# Mutating an antibody Fv against a NIPSNAP domain-containing protein

The target was a NIPSNAP domain-containing protein: MTIYELRVYTTVPGRMPALLARFENHTLKLFEKHGIEQVGFWTTLVGPNCGNELTYLLKWDSLADREKKFNAFSLDPAWLEAKGESERDGAINERVASSFLTPTQFSRLQ

The starting Fv, numbered sequentially along each chain, was: VH: QVQLVQSGAEVKKPGASVKVSCKAFGYSDNGADLHWVRQAPGQGLEWVGWILPFYAYTNYAQKFQGRVTMTRDTSISTAYMELSRLRSDDTAVYYCARESDGTNSLLIWGQGTMVTVSS VL: DIQMTQSPSSVSASVGDRVTIACRASESIYMNLNWYQQRPGKAPQLLIYAAFILKSGVPSRFSGSGSGTDFTLTINSLQPEDFATYYCQQSFNNNYTFGGGTKLEIK

Modelled complex:
């Protein structure tokens, strides 16, 4: 059963450019390497946490698929190096939130 | 790969306070809640509370309201739990634990800090 | 607070046996149930989250099931290293609670 994962990052003030650079230069390629399907990435145009919020959606075949692939990604030495390098001047994120979602029957995205 | 390293064992008298530290090493995933869990000798796990490291927002179990304070120093990646007005039944190992990314589970645990309260 | 009740409080079993540990929540927690293993003198370790998902590195002889209020941890073909205490824990609300634990003795 298809599972979507909604991830919301709140950055330390001023660190949004570092977060976006890490995604563009490292994270997206590593997601591809590990077979992690990326649905979309958004910044907040209007609302709380504007300027410091990245929202994105991943798609999984199941929660077991997520455990396998995300665990492999999170332990990848290339990822650990990229994360360490990006955070040498301090933490990028002050909060990470995640929810696992199932589509309703009326969703255009199944 | 975060590691949590806690301060050393403490021996205290009833009525005193104790402050246990928990320092994070490895890449920073500071967006996850940091929890404190205790275990009295021969007993089960008991949740004490959590702190959001950057905002210092806290949530404490009702049993500990008014006696526990959780704080942090983000410049040194260290969280603290202070328990005041100690009694003998506060004798326990105190663990800090970091939530896992995306699963609302306690994945990374510190080694524990034994706090002994005796007269 | 959501009360978590584990049963049995202890169990003795032989290597190779199948062991089942129950956990009941006082109200529905949907699938927000985690299982931990704690070996003597060690910090707890996460075994299972979301009621049935094995954390990477956990042997496949462990399985979890259930939803709502009734949950089960099963160990198939018990091994000597499985001697430990097992805890369930709800993560449904902001006030996490643990079950009382089940001590598994290999005999």
């Amino acid at each position: 059963m298809t599972i979507y994962e909604l991830r919301v990052y709140t950055t330390v003030p001023g660190r949004m450019p570092a977060l976006l650079a890490r995604f563009e230069n490292h994270t997206l390629k590593l997601f591809e390497k590990h077979g992690i399907e990326q649905v979309g990435f958004w910044t907040t145009l209007v609302g709380p946490n504007c300027g410091n919020e990245l929202t994105y959606l991943l798609k999984w075949d199941s929660l077991a698929d997520r455990e396998k692939k995300f665990n492999a990604f999170s332990l990848d030495p290339a990822w650990l190096e990229a994360k360490g390098e990006s955070e040498r001047d301090g933490a990028i994120n002050e909060r990470v939130a995640s929810s696992f979602l199932t589509p309703t029957q009326f969703s255009r995205l199944q | 790969q975060v590691q949590l390293v806690q301060s050393g064992a403490e021996v205290k008298k009833p009525g005193a306070s104790v402050k246990v530290s928990c320092k994070a090493f490895g890449y920073s995933d500071n967006g996850a809640d940091l929890h404190w869990v205790r275990q009295a000798p021969g007993q089960g796990l008991e949740w004490v509370g959590w702190i959001l490291p950057f905002y210092a927002y806290t949530n404490y179990a009702q049993k500990f309201q008014g006696r526990v304070t959780m704080t942090r120093d983000t410049s040194i990646s260290t969280a603290y739990m202070e328990l005041s007005r100690l009694r003998s039944d506060d004798t326990a190992v105190y663990y800090c634990a970091r939530e896992s990314d995306g699963t609302n589970s306690l994945l990374i645990w510190g080694q524990g800090t034994m706090v002994t309260v005796s007269s | 607070d959501i009360q978590m009740t584990q049963s049995p409080s202890s169990v003795s079993a032989s290597v190779g046996d199948r062991v089942t540990i129950a956990c009941r929540a006082s109200e529905s927690i949907y699938m927000n149930l985690n299982w931990y293993q704690q070996r003597p003198g060690k910090a707890p370790q996460l075994l299972i989250y979301a009621a049935f998902i094995l954390k990477s590195g956990v042997p496949s002889r462990f399985s979890g099931s259930g939803s709502g209020t009734d949950f089960t941890l099963t160990i198939n073909s018990l091994q000597p290293e499985d001697f430990a205490t097992y805890y369930c824990q709800q993560s449904f609300n902001n006030n996490y609670t643990f079950g009382g634990g089940t001590k598994l003795e290999i005999k």

All structures and binding effects were computed predictions, not measurements.

## VH L52F

Against the starting design, the first incumbent, VH L52F lost heavily on predicted affinity. This CDR-H2 leucine had only grazed target R95, and with phenylalanine the Fv could not be placed reliably. The larger ring may not have fitted.

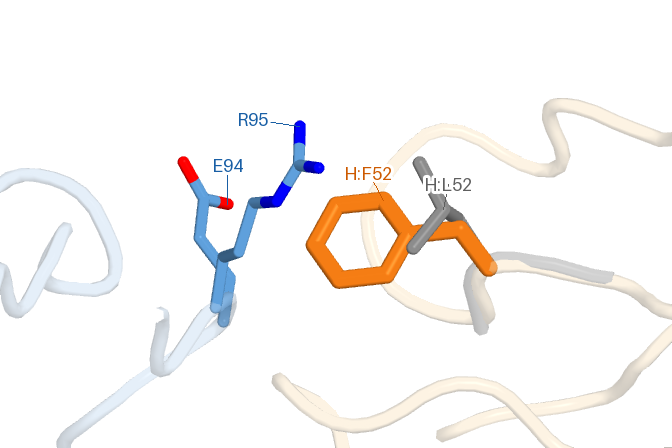
VH L52F laid onto the earlier pose near target E94 and R95, with the old side chain gray, the new one orange and target residues blue. Dashes in these pictures mark polar contacts in a single prediction; some don't hold up in repeat predictions, and the text doesn't count them.

## VH G31A and VH D101G

The computed verdict on VH G31A with D101G was a severely impaired binder. In CDR-H1, G31 had merely brushed target N93 through V96. In CDR-H3, D101 had formed a salt bridge with target R7, made a backbone hydrogen bond to R66 and rested against F70. No dependable pose remained, plausibly because that charge pairing was gone.

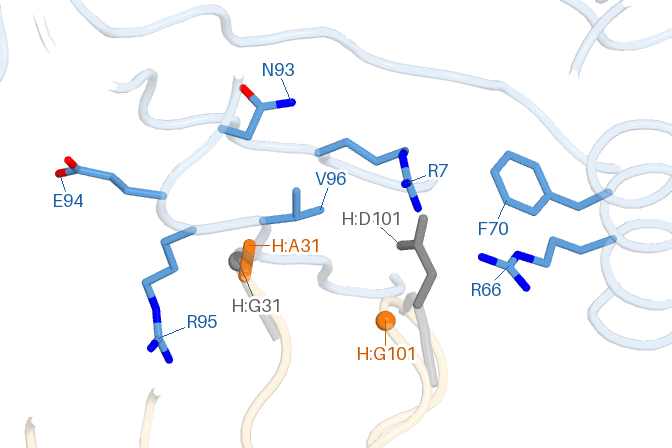
VH G31A and D101G with target R7, R66, F70 and N93 through V96.

## VH Y27N and VL S56H

With VH Y27N and VL S56H, the modelled grip loosened sharply. Y27 in CDR-H1 had lain against target L80 and K83, while S56 in CDR-L2 had hydrogen-bonded to target E67. The variant's placement was uncertain, and either mutation could have been responsible.

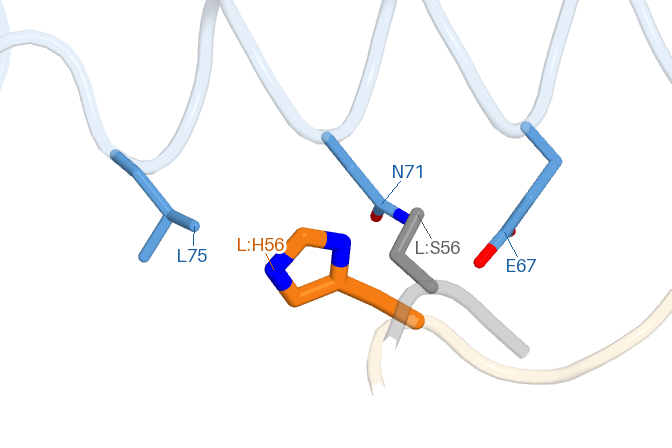
VL S56H with target E67, N71 and L75.

## VH G31A and VH S100Y

The variant pairing VH G31A with S100Y was expected to bind more strongly than the incumbent. Alanine packed against target N93 and R95, which glycine had only skimmed. In CDR-H3, tyrosine replaced a serine with no stable partner and reached target E67, adding packing and a hydrogen bond. VL K55 also gained a hydrogen bond to target N71. Both mutations were carried forward, their separate contributions unknown.

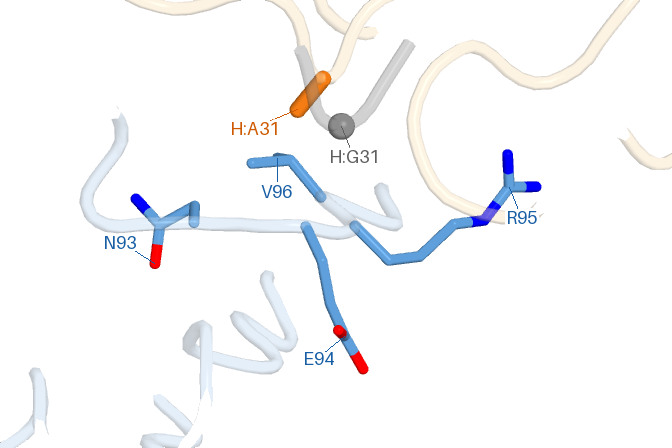
VH G31A beside target N93 through V96.

## VH D33F and VL K55R

Against the new incumbent, VH D33F with VL K55R lost badly on predicted affinity. Both original residues had formed salt bridges, VH D33 with target R95 and VL K55 with target E67. Phenylalanine removed a charge and arginine reshaped one, but no trustworthy pose emerged to show which mattered.

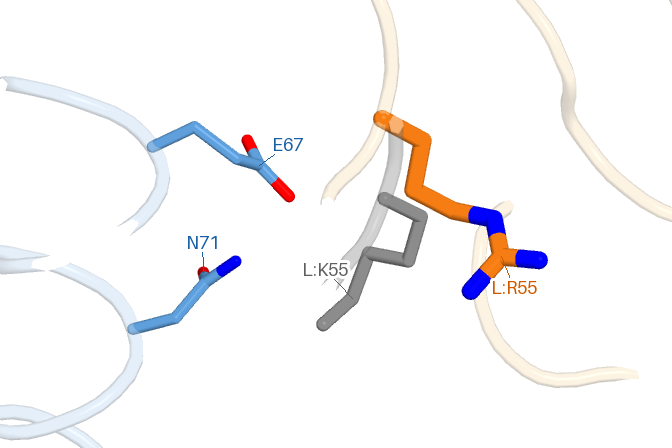
VL K55R with target E67 and N71.

## VH F54H and VH D101E

VH F54H with D101E was predicted to be a much poorer binder. F54 in CDR-H2 had leaned on target V12 and E94, and histidine offered a smaller, more polar ring. Glutamate kept the charge that paired with target R7 but lengthened its reach. Either change might explain why no convincing complex formed.

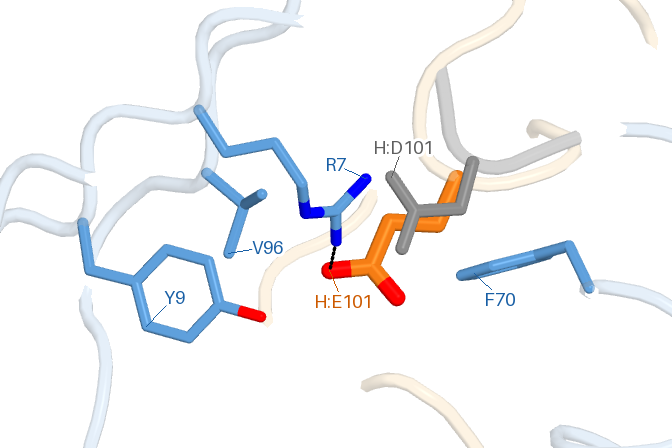
VH D101E among target R7, Y9, F70 and V96.

## VL L54K

VL L54K tightened the modelled grip. The CDR-L2 leucine had hardly reached target E67, whereas lysine packed against it, formed a salt bridge with it and made backbone hydrogen bonds to E67 and N71. A positive charge apparently suited this acidic spot on the helix.

The pose also shifted. VH G102 gained a backbone-to-backbone hydrogen bond with target S98, VL Y49 bonded to target R66, and VL F52 met target A64. VH Y100 let go of target E67, and VH D101 lost its bond to target R66. This variant became the incumbent.

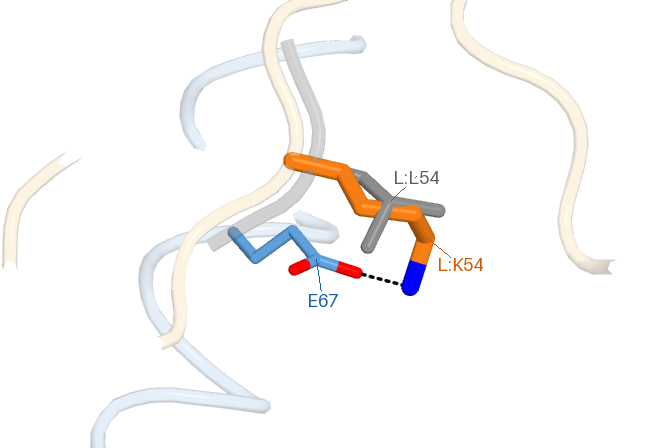
VL L54K beside target E67, with the old binder laid onto the new pose.

## VH D33F

Alone, VH D33F was expected to bind far more weakly than the incumbent, and it yielded no reliable pose. This CDR-H1 aspartate no longer had a steady target partner, so the contacts did not explain the loss.

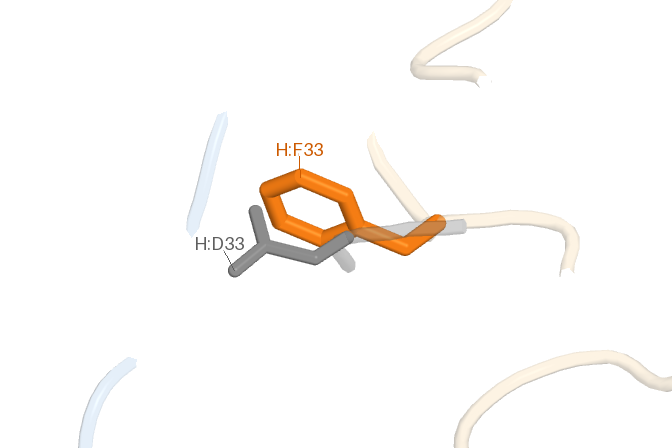
VH D33F, with no target residue close enough to draw.

## VH E99R and VH D101Y

VH E99R with D101Y fell far behind the incumbent on predicted affinity. The first mutation reversed a CDR-H3 charge that had no lasting target contact, and the second removed the acid paired with target R7. The Fv found no credible placement, perhaps because a more positive loop was unwelcome near that arginine.

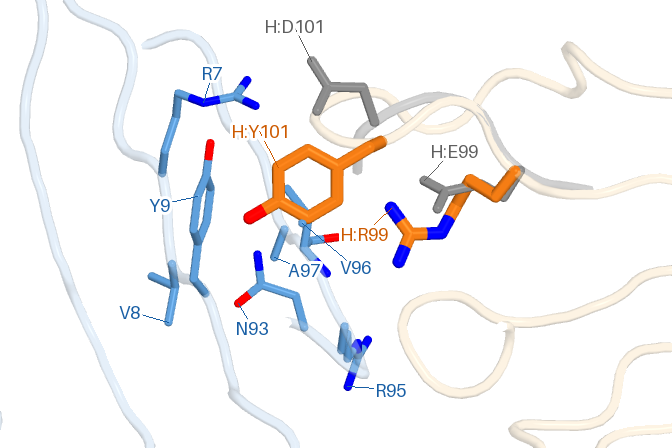
VH E99R and D101Y laid onto the earlier pose, near target R7, Y9, R95 and V96.

## VH Y100K

The computed verdict on VH Y100K was a greatly impaired binder. Unlike the now disengaged tyrosine, lysine formed a salt bridge with target E67, but it also approached the like charge of R66. VH D101 switched its salt bridge from target R7 to R66, and VL Y49 and F52 lost their holds on target R66 and A64, respectively. Repulsion and rearrangement seemingly outweighed the new contacts.

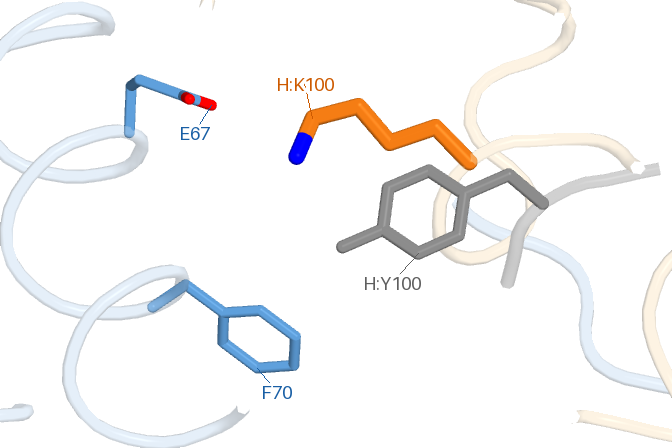
VH Y100K with target E67 and F70.

## VH Y27V and VH A31W

With VH Y27V and A31W, the predicted grip slackened greatly. In the incumbent, VH Y27 lay against target G84 and VH A31 against target N93 through R95. Shrinking one CDR-H1 side chain while enlarging the other left no well-defined pose.

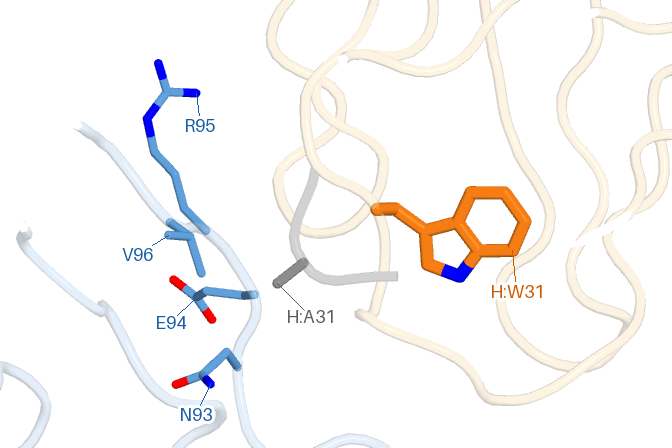
VH A31W near target N93 through V96.

## VH A31W and VL S56H

VH A31W with VL S56H was expected to bind more strongly than the incumbent. Tryptophan packed against only target E94, and histidine kept serine's contacts with target N71 and L75, so the contacts offered no clear reason for the gain. Both mutations were kept. Each had earlier fared badly alongside a VH Y27 replacement, which suggested that losing the tyrosine had been the problem.

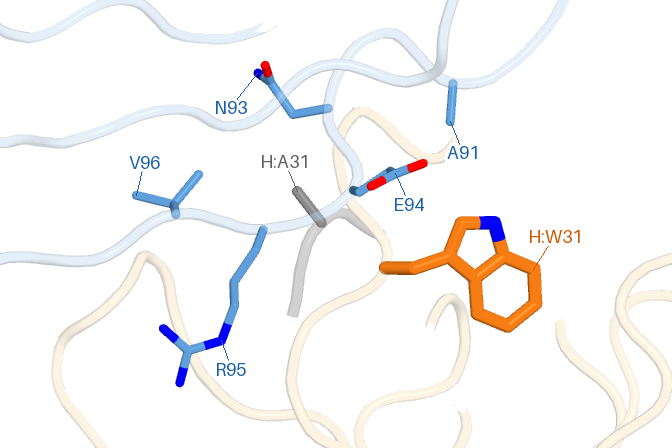
VH A31W with target A91 and N93 through V96.

## VH Y55S and VH Y57E

Against the incumbent, VH Y55S with Y57E won on predicted affinity. In CDR-H2, S55 preserved the hydrogen bond to target E94 and added one through the backbone. E57 came just within reach of target R95, where tyrosine had made no steady contact. VH L52 took over from VH W31 in packing against target E94. The smaller serine may have let the loop settle closer, and glutamate may have complemented the arginine. The pair was carried forward together.

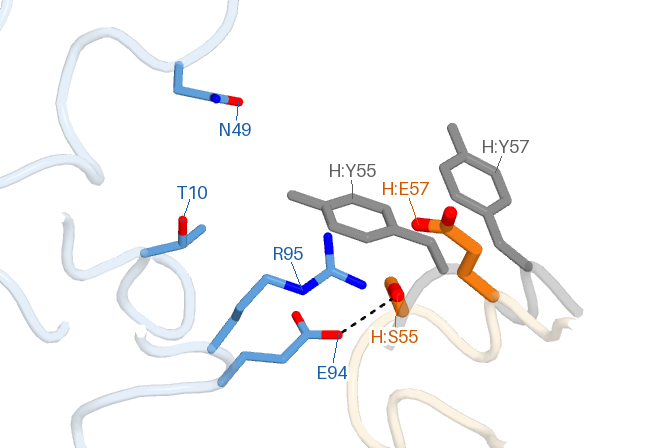
VH Y55S and Y57E with target T10, N49, E94 and R95.

## VH F54V

VH F54V was predicted to be a poorer binder. Valine still touched target V12 and E94 but missed P13, and VH S55 lost a hydrogen bond to target E94. The ring's reach probably helped both to cover the target loop and to position its neighbour.

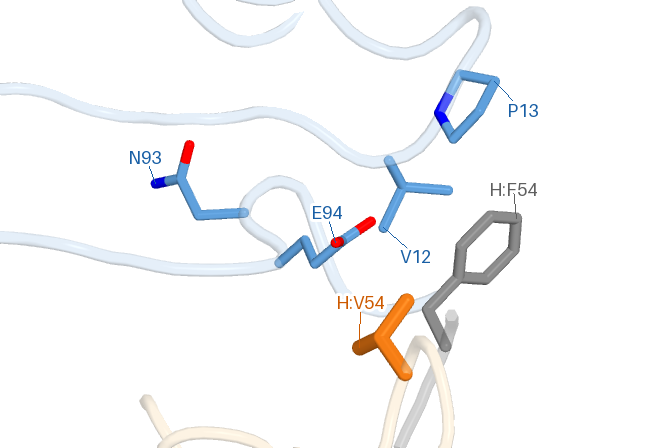
VH F54V with target V12, P13, N93 and E94.

## VL I53A

VL I53A loosened the modelled grip drastically. Isoleucine had nestled against target L63, E67 and F100, while alanine scarcely reached L63. The pose shifted, restoring contacts from VH Y100 and VL Y49 to target E67 but breaking others, including the backbone bond between VH G102 and target S98. Hydrophobic bulk here appeared to anchor the Fv.

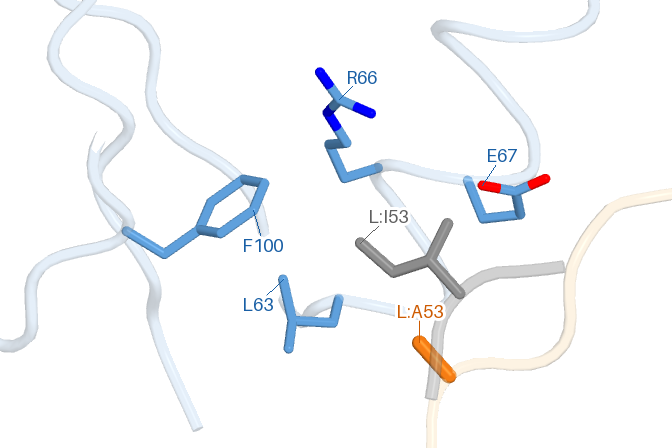
VL I53A with target L63, R66, E67 and F100.

## VL F52S and VL I53A

VL F52S with I53A was expected to bind much more weakly than the incumbent. Serine gave up the ring's packing against target L63 and A64, and alanine held no stable contact. New contacts from VH D101 to target R66 and F70 did not compensate. Since I53A was damaging alone, the cost of F52S remained unclear.

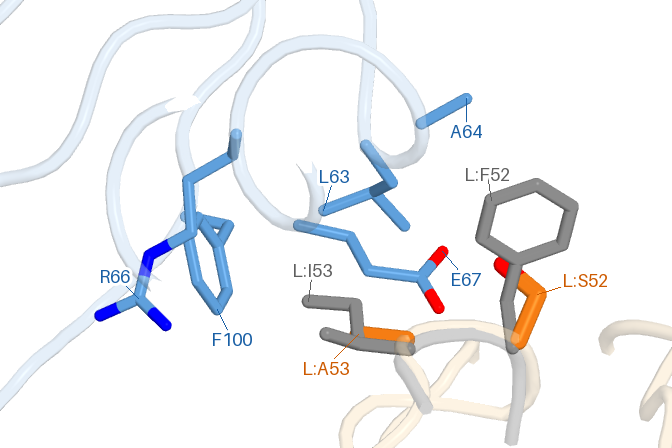
VL F52S and I53A with target L63, A64, E67 and F100.

## VH D29S and VH L52N

VH D29S with L52N lost to the incumbent by a wide margin on predicted affinity. D29 in CDR-H1 had formed a salt bridge with target K83 while pressing against the like-charged E87, and serine engaged neither. Asparagine only skimmed target E94 and R95, where leucine had packed. VH S55 also lost a bond to target E94, and VL H56 parted from target N71. Any relief from repulsion was apparently too small to offset these losses.

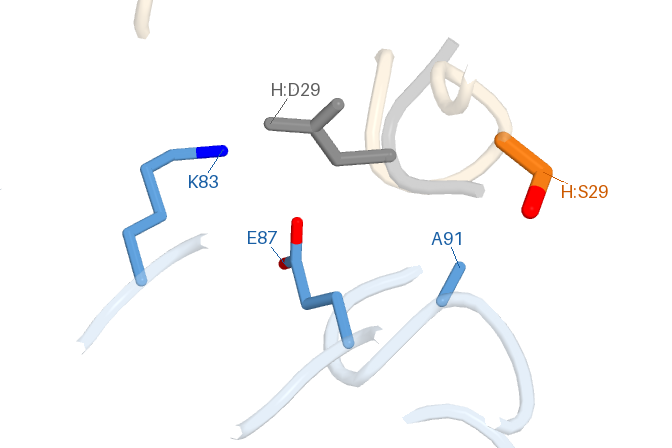
VH D29S with target K83, E87 and A91.

## VH D29R and VH D101L

The computed verdict on VH D29R with D101L was a far weaker binder. Arginine found no steady partner, leucine settled against target V96, and the salt bridges to target K83 and R7 disappeared. VH N30 picked up target A91, but VH L52 came away from target E94 and R95. The new packing seemed a poor substitute for what was lost.

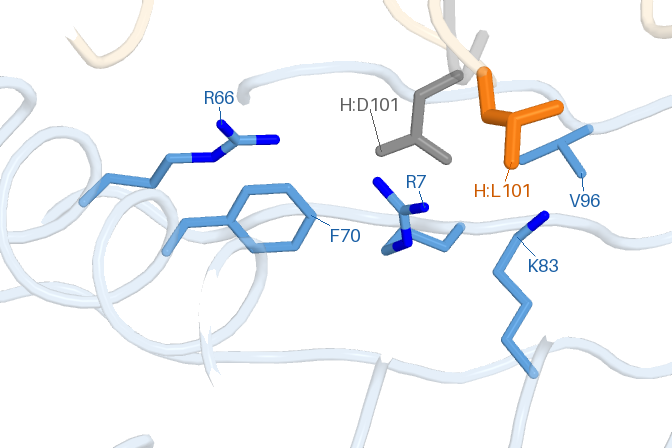
VH D101L with target R7, R66, F70, K83 and V96.

## The resulting design and what the predictions favored

The best design carried VH G31W, Y55S, Y57E and S100Y with VL L54K and S56H. It had a confidently modelled interface and was predicted to bind far better than the start.

Its sequence was: VH: QVQLVQSGAEVKKPGASVKVSCKAFGYSDNWADLHWVRQAPGQGLEWVGWILPFSAETNYAQKFQGRVTMTRDTSISTAYMELSRLRSDDTAVYYCAREYDGTNSLLIWGQGTMVTVSS VL: DIQMTQSPSSVSASVGDRVTIACRASESIYMNLNWYQQRPGKAPQLLIYAAFIKKHGVPSRFSGSGSGTDFTLTINSLQPEDFATYYCQQSFNNNYTFGGGTKLEIK

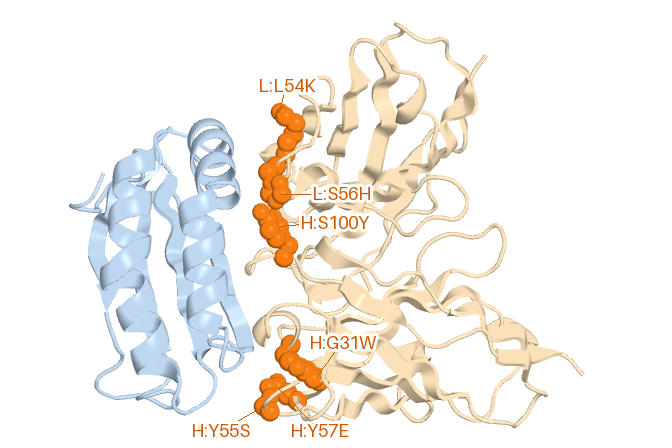
The final complex, with the target pale blue, the binder pale orange and side chains that differ from the start as orange spheres.

On VL, the predictions favored bulky hydrophobic residues around target L63, A64 and F100, clearly at position 53 and possibly at 52. They also favored lysine at VL 54, facing target E67, and accommodated histidine at VL 56 against target N71 and L75.

On VH, they favored leucine at 52, phenylalanine at 54 and a small hydrogen-bonding residue at 55 around target V12, P13, E94 and R95, although that serine was only tested with E57. Tyrosine at VH 27 and aspartates at VH 29 and 101, the acids facing target K83 and R7, looked worth preserving, though none was mutated alone.

The changes to avoid were phenylalanine at VH 33 or 52, lysine at VH 100 near target R66, and trimming the hydrophobic side chains at VH 54 or VL 53.